User: The target is a UspA domain-containing protein.

Target sequence: MIRMLIPVLDRRGAAEAARFAAFMFLERCVTEVELLEVLEPIDQGRAAAFHTRSSLVRLEKQAMLDALIDARAILEEAGVPYKWKRVFGSRIKAIAAYAATTQPDVMVIDASHMGFFRRLLTLAGLSTRTVTPVTMVH

Starting minibinder sequence: MRITLTIVFNADNPDDAERLLRRYIERLFGGATFVEEIRVEMRQIGPNQFMFTVTVEARRDRRRRR

Predicted starting complex, target first:
Amino acid sequence: MIRMLIPVLDRRGAAEAARFAAFMFLERCVTEVELLEVLEPIDQGRAAAFHTRSSLVRLEKQAMLDALIDARAILEEAGVPYKWKRVFGSRIKAIAAYAATTQPDVMVIDASHMGFFRRLLTLAGLSTRTVTPVTMVH
Amino acid sequence: MRITLTIVFNADNPDDAERLLRRYIERLFGGATFVEEIRVEMRQIGPNQFMFTVTVEARRDRRRRR
Repeated sequence: MIRMLIPVLDRRGAAEAARFAAFMFLERCVTEVELLEVLEPIDQGRAAAFHTRSSLVRLEKQAMLDALIDARAILEEAGVPYKWKRVFGSRIKAIAAYAATTQPDVMVIDASHMGFFRRLLTLAGLSTRTVTPVTMVH
Repeated sequence: MRITLTIVFNADNPDDAERLLRRYIERLFGGATFVEEIRVEMRQIGPNQFMFTVTVEARRDRRRRR
């Protein structure tokens, strides 16, 4: 019985990770999927010199909602049992903390839109912060 | 069907890293009949960090057996 965690790291979503999860579920390798939406708080104090408007918050929420819609649709079409959760914090640290608390069996990240350098930094950063195996799908 | 995965393990040496990968693959795909071939490329990216690129060739169509 394998529980899979799929972090949604940015607005590009997690569609390839969701397709992988759906395939693995249909092949009976995965039994449960959790989508983790990570929102970085907009710093209204120090870094808000150029934008202090609620429009930035609205844009971030809208973009993340769109990113989740595609992944959820893929899982729902395949009949995959899944949950989703939202956390706030620095992406790498928030993901690692969530994994430490919930203890998923595997973490799968959609890397289809990442360049080599970003993939390396993300994998290395997570691998040093969590015991959960971290896998990127391309 | 081809599935491409990238995984990083922390290990003291390449043999230990490869053992971690084999355990992970067995846990993830263990008992799966859809796997026809697994190809693995390893690259050491730090003193104790090993990056694996895993290519899985998977069987697509088994519906006609029943």

Expert: All the structures and outcomes discussed here are computed predictions, and none is an experimental measurement.

User: The first step changes the binder's Ile3 to Lys, Thr4 to Leu and Thr6 to Tyr. What happens?

Expert: This is predicted to weaken binding, so the starting design remains the reference, the best so far. On the binder's first strand, Ile3 originally rests against target Phe20 and Phe23, while both threonines hydrogen-bond to target His138. The variant has no reliable pose, but a charge beside those aromatic rings may be unfavorable.

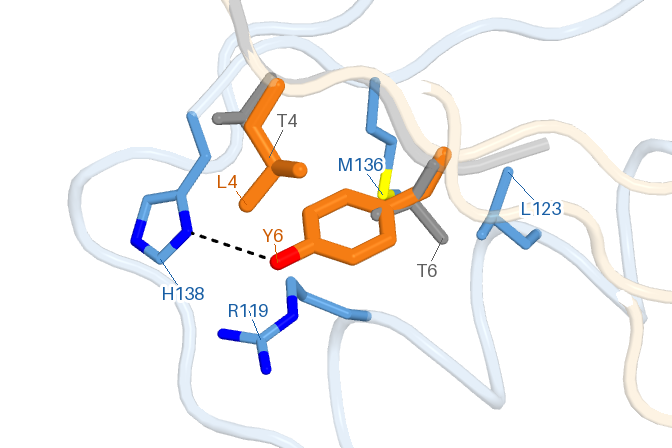
Thr6 to Tyr and Thr4 to Leu, with old side chains gray, new ones orange, and target residues, including Met136 and His138, blue. In every panel, a dashed line is a polar contact in that particular model; the text follows the consensus of the predictions, so the two can differ.

User: What about Ile3 to Met with Leu28 to Tyr?

Expert: Binding is predicted to weaken greatly. In the reference, Leu28 on the binder's helix meets target Met24. Tyrosine may be too bulky there, though the variant cannot be placed confidently and Ile3 changes too.

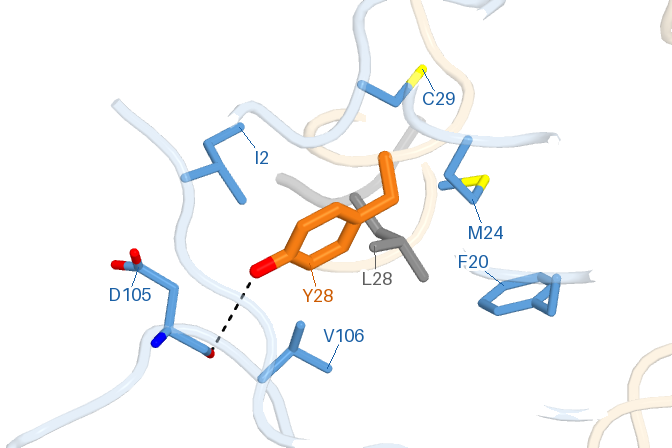
Leu28 to Tyr near target Phe20, Met24 and Val106.

User: And Thr4 to Tyr, Asn10 to Tyr and Leu28 to Ile?

Expert: These mutations are predicted to weaken binding. They remove the first-strand Asn10 side chain, which hydrogen-bonds to the backbone of target Ser127, and reshape the residues facing target His138 and Met24. The new contacts are too uncertain to interpret.

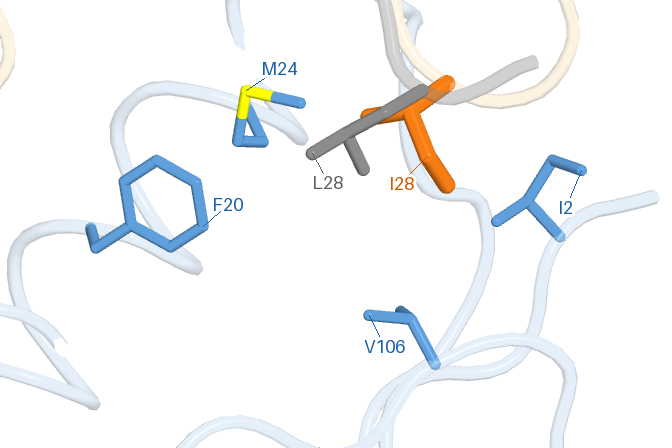
Leu28 to Ile near target Met24 and Val106.

User: How do Ile7 to Ala, Tyr24 to Phe and Phe34 to Tyr fare?

Expert: Together they are predicted to weaken binding. The reference touches target Thr135 through strand residue Ile7 and helix residue Tyr24, while its loop residue Phe34 lies against target Phe23, Glu27 and Cys29. Without a dependable pose, the cause stays open.

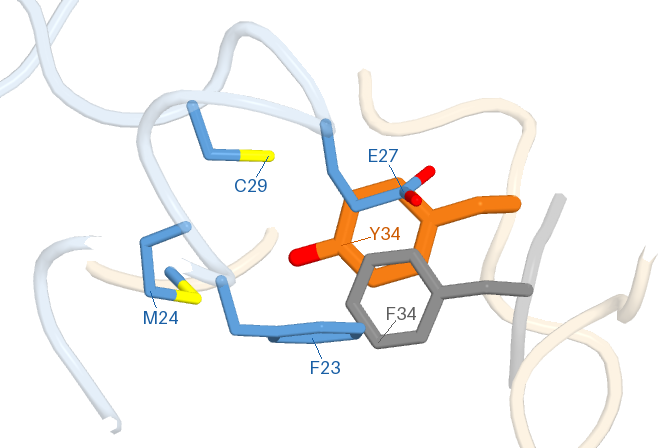
Phe34 to Tyr beside target Phe23, Glu27 and Cys29.

User: What follows from Asn10 to Ser and Arg62 to Met?

Expert: Predicted binding is essentially unchanged, and the reference stays. Binder position 10 loses its hydrogen bond to target Ser127, while loop position 62, previously without a stable contact, reaches target Glu27. The effects may be small or may cancel.

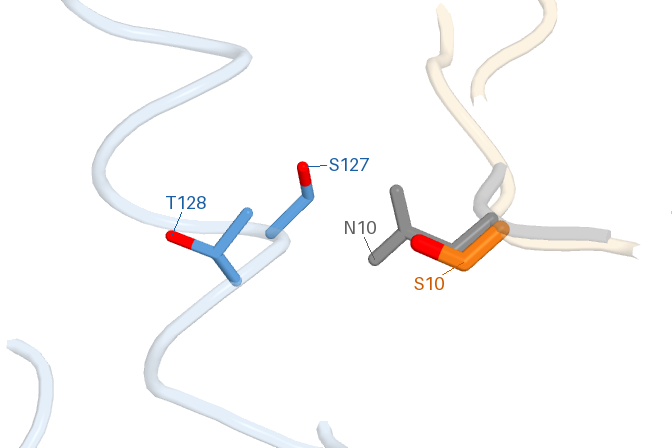
Asn10 to Ser near target Ser127 and Thr128.

User: What of Leu5 to Met, Tyr24 to Ser and Met51 to Glu?

Expert: This step is predicted to weaken binding sharply. In the reference, first-strand Leu5 contacts target Phe20, Thr135 and Val137, and third-strand Met51 contacts target Phe116. No trustworthy pose emerges, but removing the Tyr24 ring and adding a charge plausibly costs hydrophobic packing.

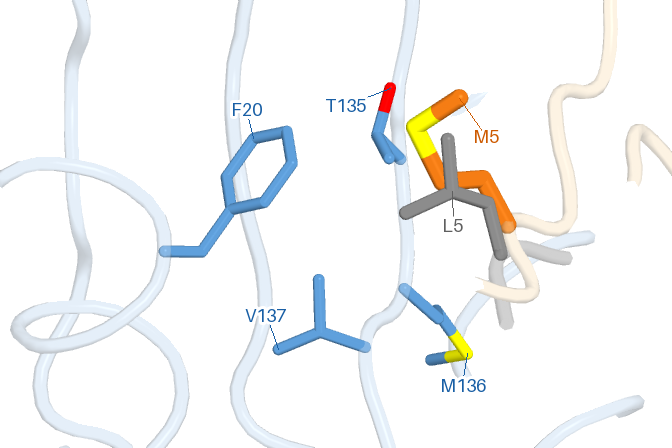
Leu5 to Met near target Phe20, Thr135 and Val137.

User: And Ile7 to Thr, Val8 to Leu and Asn10 to Ile?

Expert: The combination is predicted to strengthen binding and becomes the reference. Binder Thr7 trades packing against target Thr135 for a hydrogen bond to the target's Val134 backbone. The longer Leu8 keeps target Leu123 and Ser127 and adds Ala124. These gains may outweigh the losses: binder Ile10 only grazes the target, and binder Thr6 leaves target Leu123.

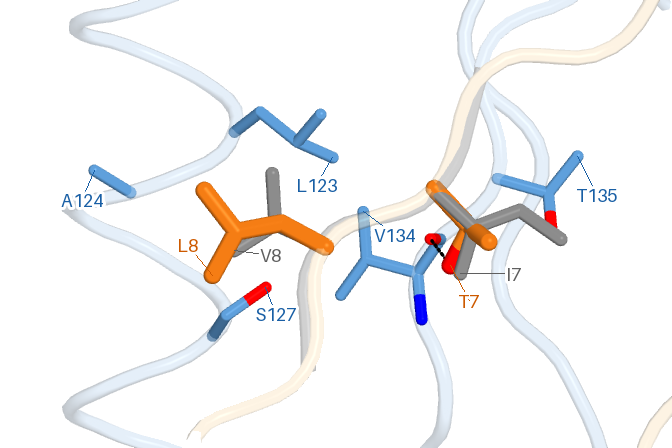
Val8 to Leu and Ile7 to Thr with target Leu123, Ala124 and Val134.

User: From there, what do Leu5 to Gln, Arg27 to Lys and Leu28 to Asn do?

Expert: They are predicted to weaken binding severely. Two leucines facing largely hydrophobic surface become polar amides, which may be costly to bury. The helix's Arg27, which forms a salt bridge with target Asp105, also changes. The resulting pose is unreliable.

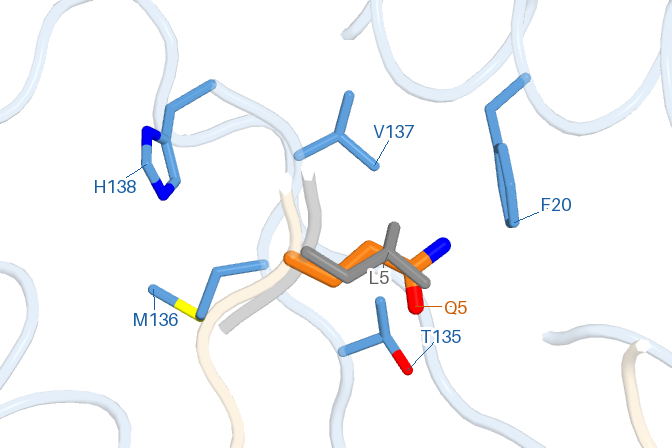
Leu5 to Gln near target Phe20 and Val137.

User: How about Leu8 to Met, Leu28 to Tyr and Phe34 to Met?

Expert: Binding is predicted to weaken. Binder Tyr28 adds target Val106, but Met8 retains only target Leu123, and Met34 gives up target Phe23 and Cys29 while gaining a backbone hydrogen bond to target Glu27. The lost packing may outweigh the additions.

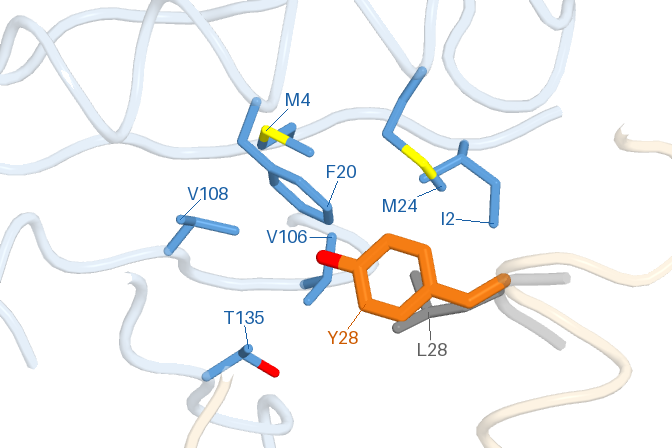
Leu28 to Tyr beside target Met24 and Val106.

User: What happens with Thr6 to Ser and Arg62 to Tyr?

Expert: The pair is predicted to strengthen binding, and both mutations carry forward. Binder Ser6 preserves the hydrogen bonds to target Met136 and His138 and now also nestles against the histidine. Tyr62 brings an aromatic ring onto target Arg19, Phe20 and Phe23, where arginine had no lasting contact. Either change could account for the gain.

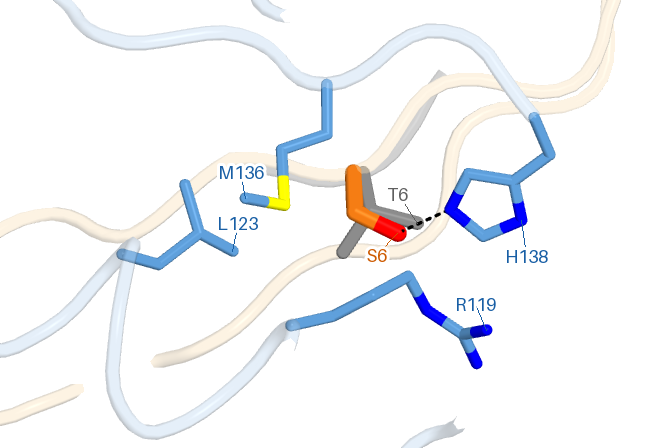
Thr6 to Ser beside target Met136 and His138.

User: And Tyr24 to Asn, Arg43 to Gly and Tyr62 to Trp?

Expert: These are predicted to weaken binding. Binder Asn24 still hydrogen-bonds to target Thr135 but loses target Val106 and Pro133. Trp62 keeps tyrosine's partners, and second-strand Gly43 loses only a faint touch on target Phe116. Despite contacts gained elsewhere, the missing ring at position 24 is a plausible cause.

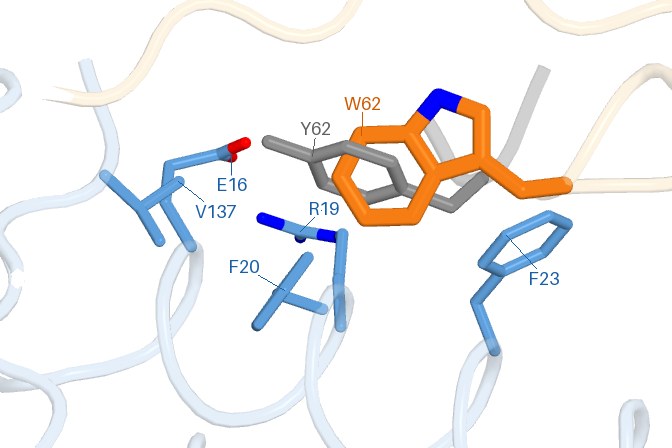
Tyr62 to Trp with target Arg19, Phe20 and Phe23.

User: What about Leu5 to Lys, Leu28 to Met and Tyr62 to Met?

Expert: A large weakening of binding is predicted. Lysine puts a charge where leucine met target Phe20 and Val137, and binder position 62 loses its ring. Both could hurt, but there is no credible pose to check.

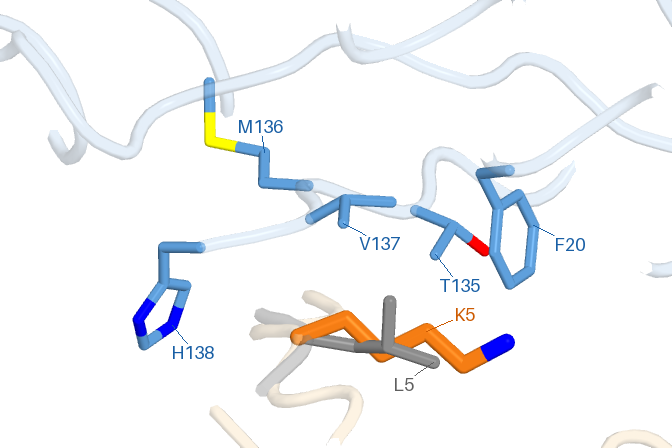
Leu5 to Lys near target Phe20 and Val137.

User: How do Ser6 to Pro, Leu8 to Met and Arg60 to Lys compare?

Expert: They are predicted to weaken binding greatly. In the reference, Ser6 pairs backbone to backbone with target Met136, and loop residue Arg60 forms a salt bridge with target Glu27. Proline lacks a backbone amide hydrogen and may disrupt the strand pairing, although the variant's placement is uncertain.

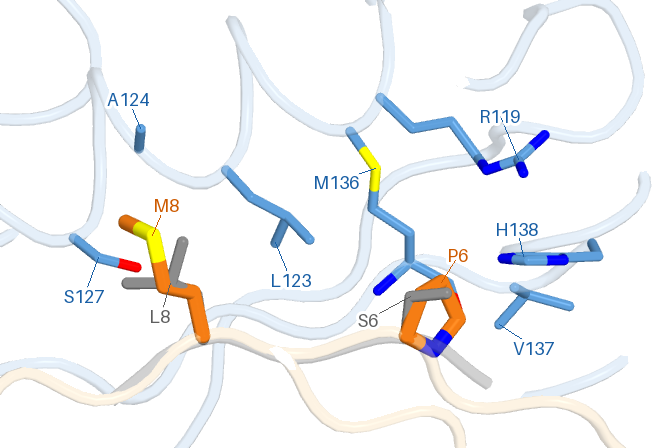
Ser6 to Pro and Leu8 to Met, overlaid on the earlier design's pose, near target Leu123 and Met136.

User: And Leu8 to Asn with Arg60 to Met?

Expert: Predicted binding weakens sharply. Binder Asn8 hydrogen-bonds to target Ser127 but loses target Ala124, while Met60 exchanges the salt bridge for contact with target Phe23. Poorer hydrophobic packing and the lost charge pair could both contribute.

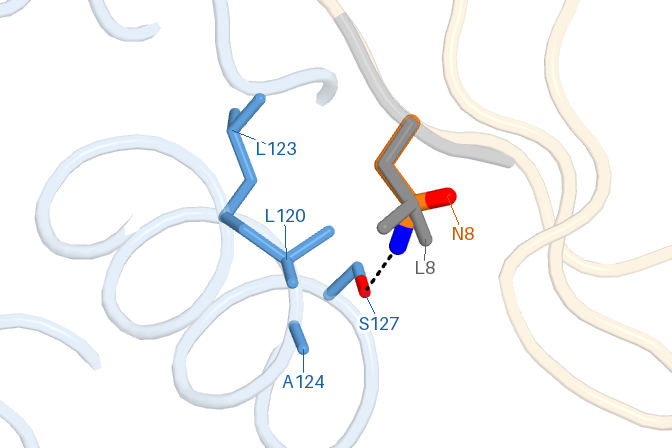
Leu8 to Asn beside target Leu123, Ala124 and Ser127.

User: What comes of Ile3 to Ala, Tyr24 to Ile and Arg63 to Trp?

Expert: This step is predicted to weaken binding by a wide margin. Binder Ala3 no longer reaches target Phe20, and Ile24 retains only target Pro133. In the loop, Trp63 meets target Phe23 but sacrifices a salt bridge to target Glu16 and a hydrogen bond to target His138. Any of these losses may matter.

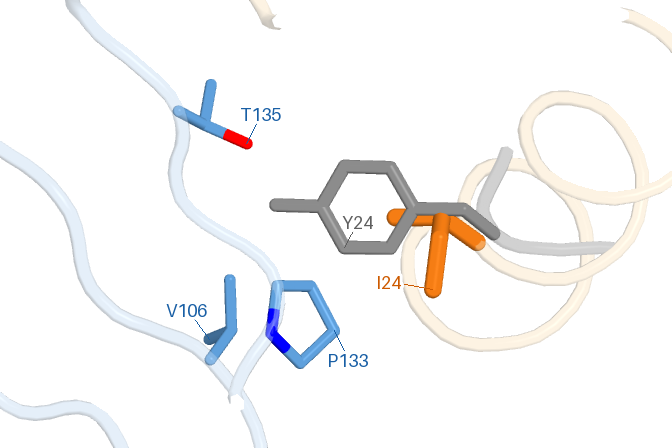
Tyr24 to Ile with target Val106, Pro133 and Thr135.

User: What about Tyr24 to Phe, Ile45 to Val and Arg65 to Asn?

Expert: Binding is predicted to strengthen, making this the reference. Binder Phe24 keeps target Val106 and Pro133 and packs against target Thr135 instead of hydrogen-bonding to it, suggesting the hydroxyl is dispensable. That threonine also gains contacts with binder Ser6 and Thr7 while losing Leu5. Second-strand Val45 still meets target Leu120, and loop position 65 remains without a stable contact. Phe24 also appeared in the fourth step, so its context seems to matter.

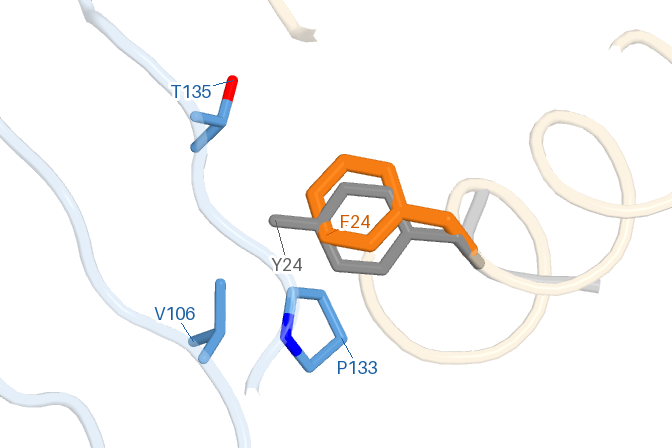
Tyr24 to Phe with target Val106, Pro133 and Thr135.

User: And Thr7 to Ser, Leu28 to Gln and Phe29 to Met?

Expert: These mutations are predicted to weaken binding severely. Binder Ser7 keeps its hydrogen bond but loses packing against target Thr135. In the helix, Met29 preserves contact with target Phe20 and Met24, whereas Gln28 only brushes the surface and Phe24 loses target Val106. The helix may sit less snugly.

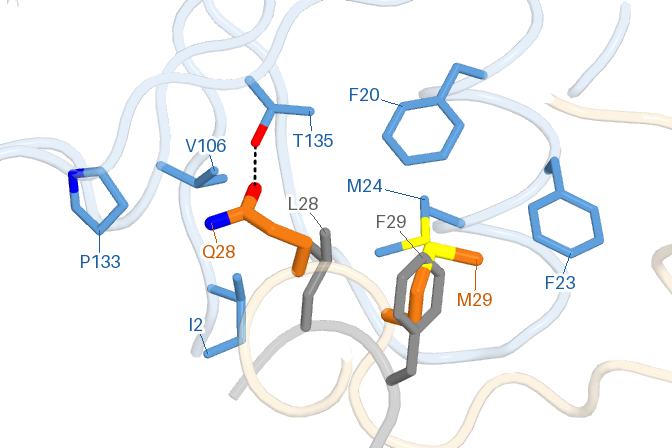
Leu28 to Gln and Phe29 to Met near target Phe20, Met24 and Val106.

User: How do Leu5 to Ile, Leu8 to Met and Phe24 to Lys fare?

Expert: They are predicted to weaken binding greatly. Binder Ile5 loses target Phe20, and Met8 loses the backbone hydrogen bond to target Ser127. Lys24 hydrogen-bonds to target Val134 and Thr135, but that may be poor compensation for the ring's packing.

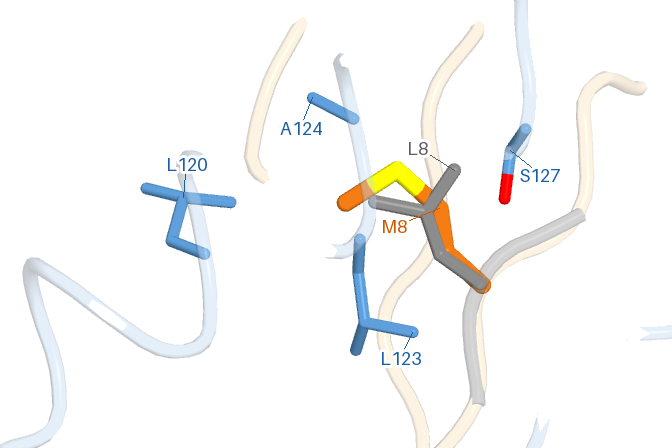
Leu8 to Met beside target Leu123, Ala124 and Ser127.

User: What do Ile3 to Thr, Ser6 to Val and Leu28 to Tyr do?

Expert: Much weaker binding is predicted. Binder position 3 becomes more polar beside target Phe20 and Phe23, position 6 loses the hydroxyl that bonds to target His138, and position 28 grows beside target Met24. With no reliable pose, these remain possible explanations.

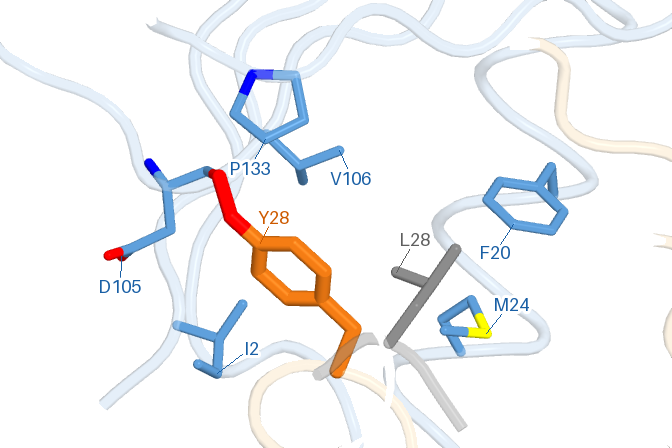
Leu28 to Tyr near target Phe20, Met24 and Val106.

User: Which design is best overall, and what does this target want from a binder?

Expert: The reference from the sixteenth step is best, with much stronger predicted binding than the start. It carries Thr6 to Ser, Ile7 to Thr, Val8 to Leu, Asn10 to Ile, Tyr24 to Phe, Ile45 to Val, Arg62 to Tyr and Arg65 to Asn.

Final sequence: MRITLSTLFIADNPDDAERLLRRFIERLFGGATFVEEIRVEMRQVGPNQFMFTVTVEARRDYRRNR

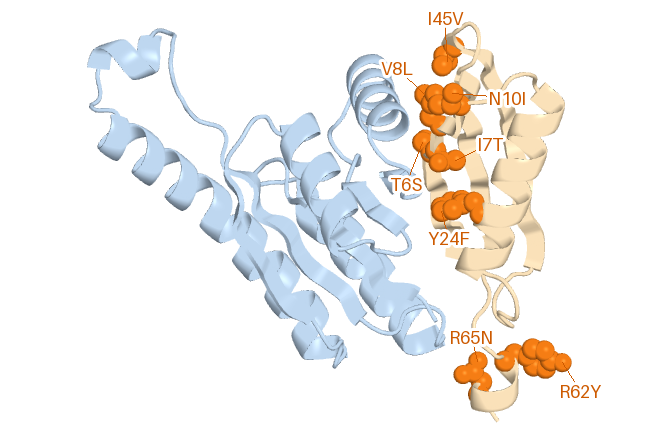
The final complex, with the target pale blue, the binder pale orange and side chains that differ from the start as orange spheres.

The predictions favor a binder strand running along target residues 134 to 138, with backbone pairing at binder positions 4 and 6 and small hydroxyl-bearing side chains at 6 and 7. Hydrophobic residues flank these bonds: binder Ile3 and Leu5 against target Phe20, and binder Leu8 against target Leu123 and Ala124.

On the binder's helix, they favor an aromatic ring at 24 over target Val106 and Pro133, Arg27 paired with target Asp105, and Leu28 and Phe29 against target Met24. Binder Phe34, Val45 and Met51 add nonpolar contacts with target Phe23, Leu120 and Phe116, respectively. Binder Tyr62 arrives in a favorable step, but its contacts do not persist in the final model.

The predictions disfavor combinations that put polar or charged residues at binder positions 3, 5, 8 or 28, tyrosine at 28, methionine at 8 or proline at 6, or that remove the ring at 24. Since every step changes several residues, these individual preferences are inferences.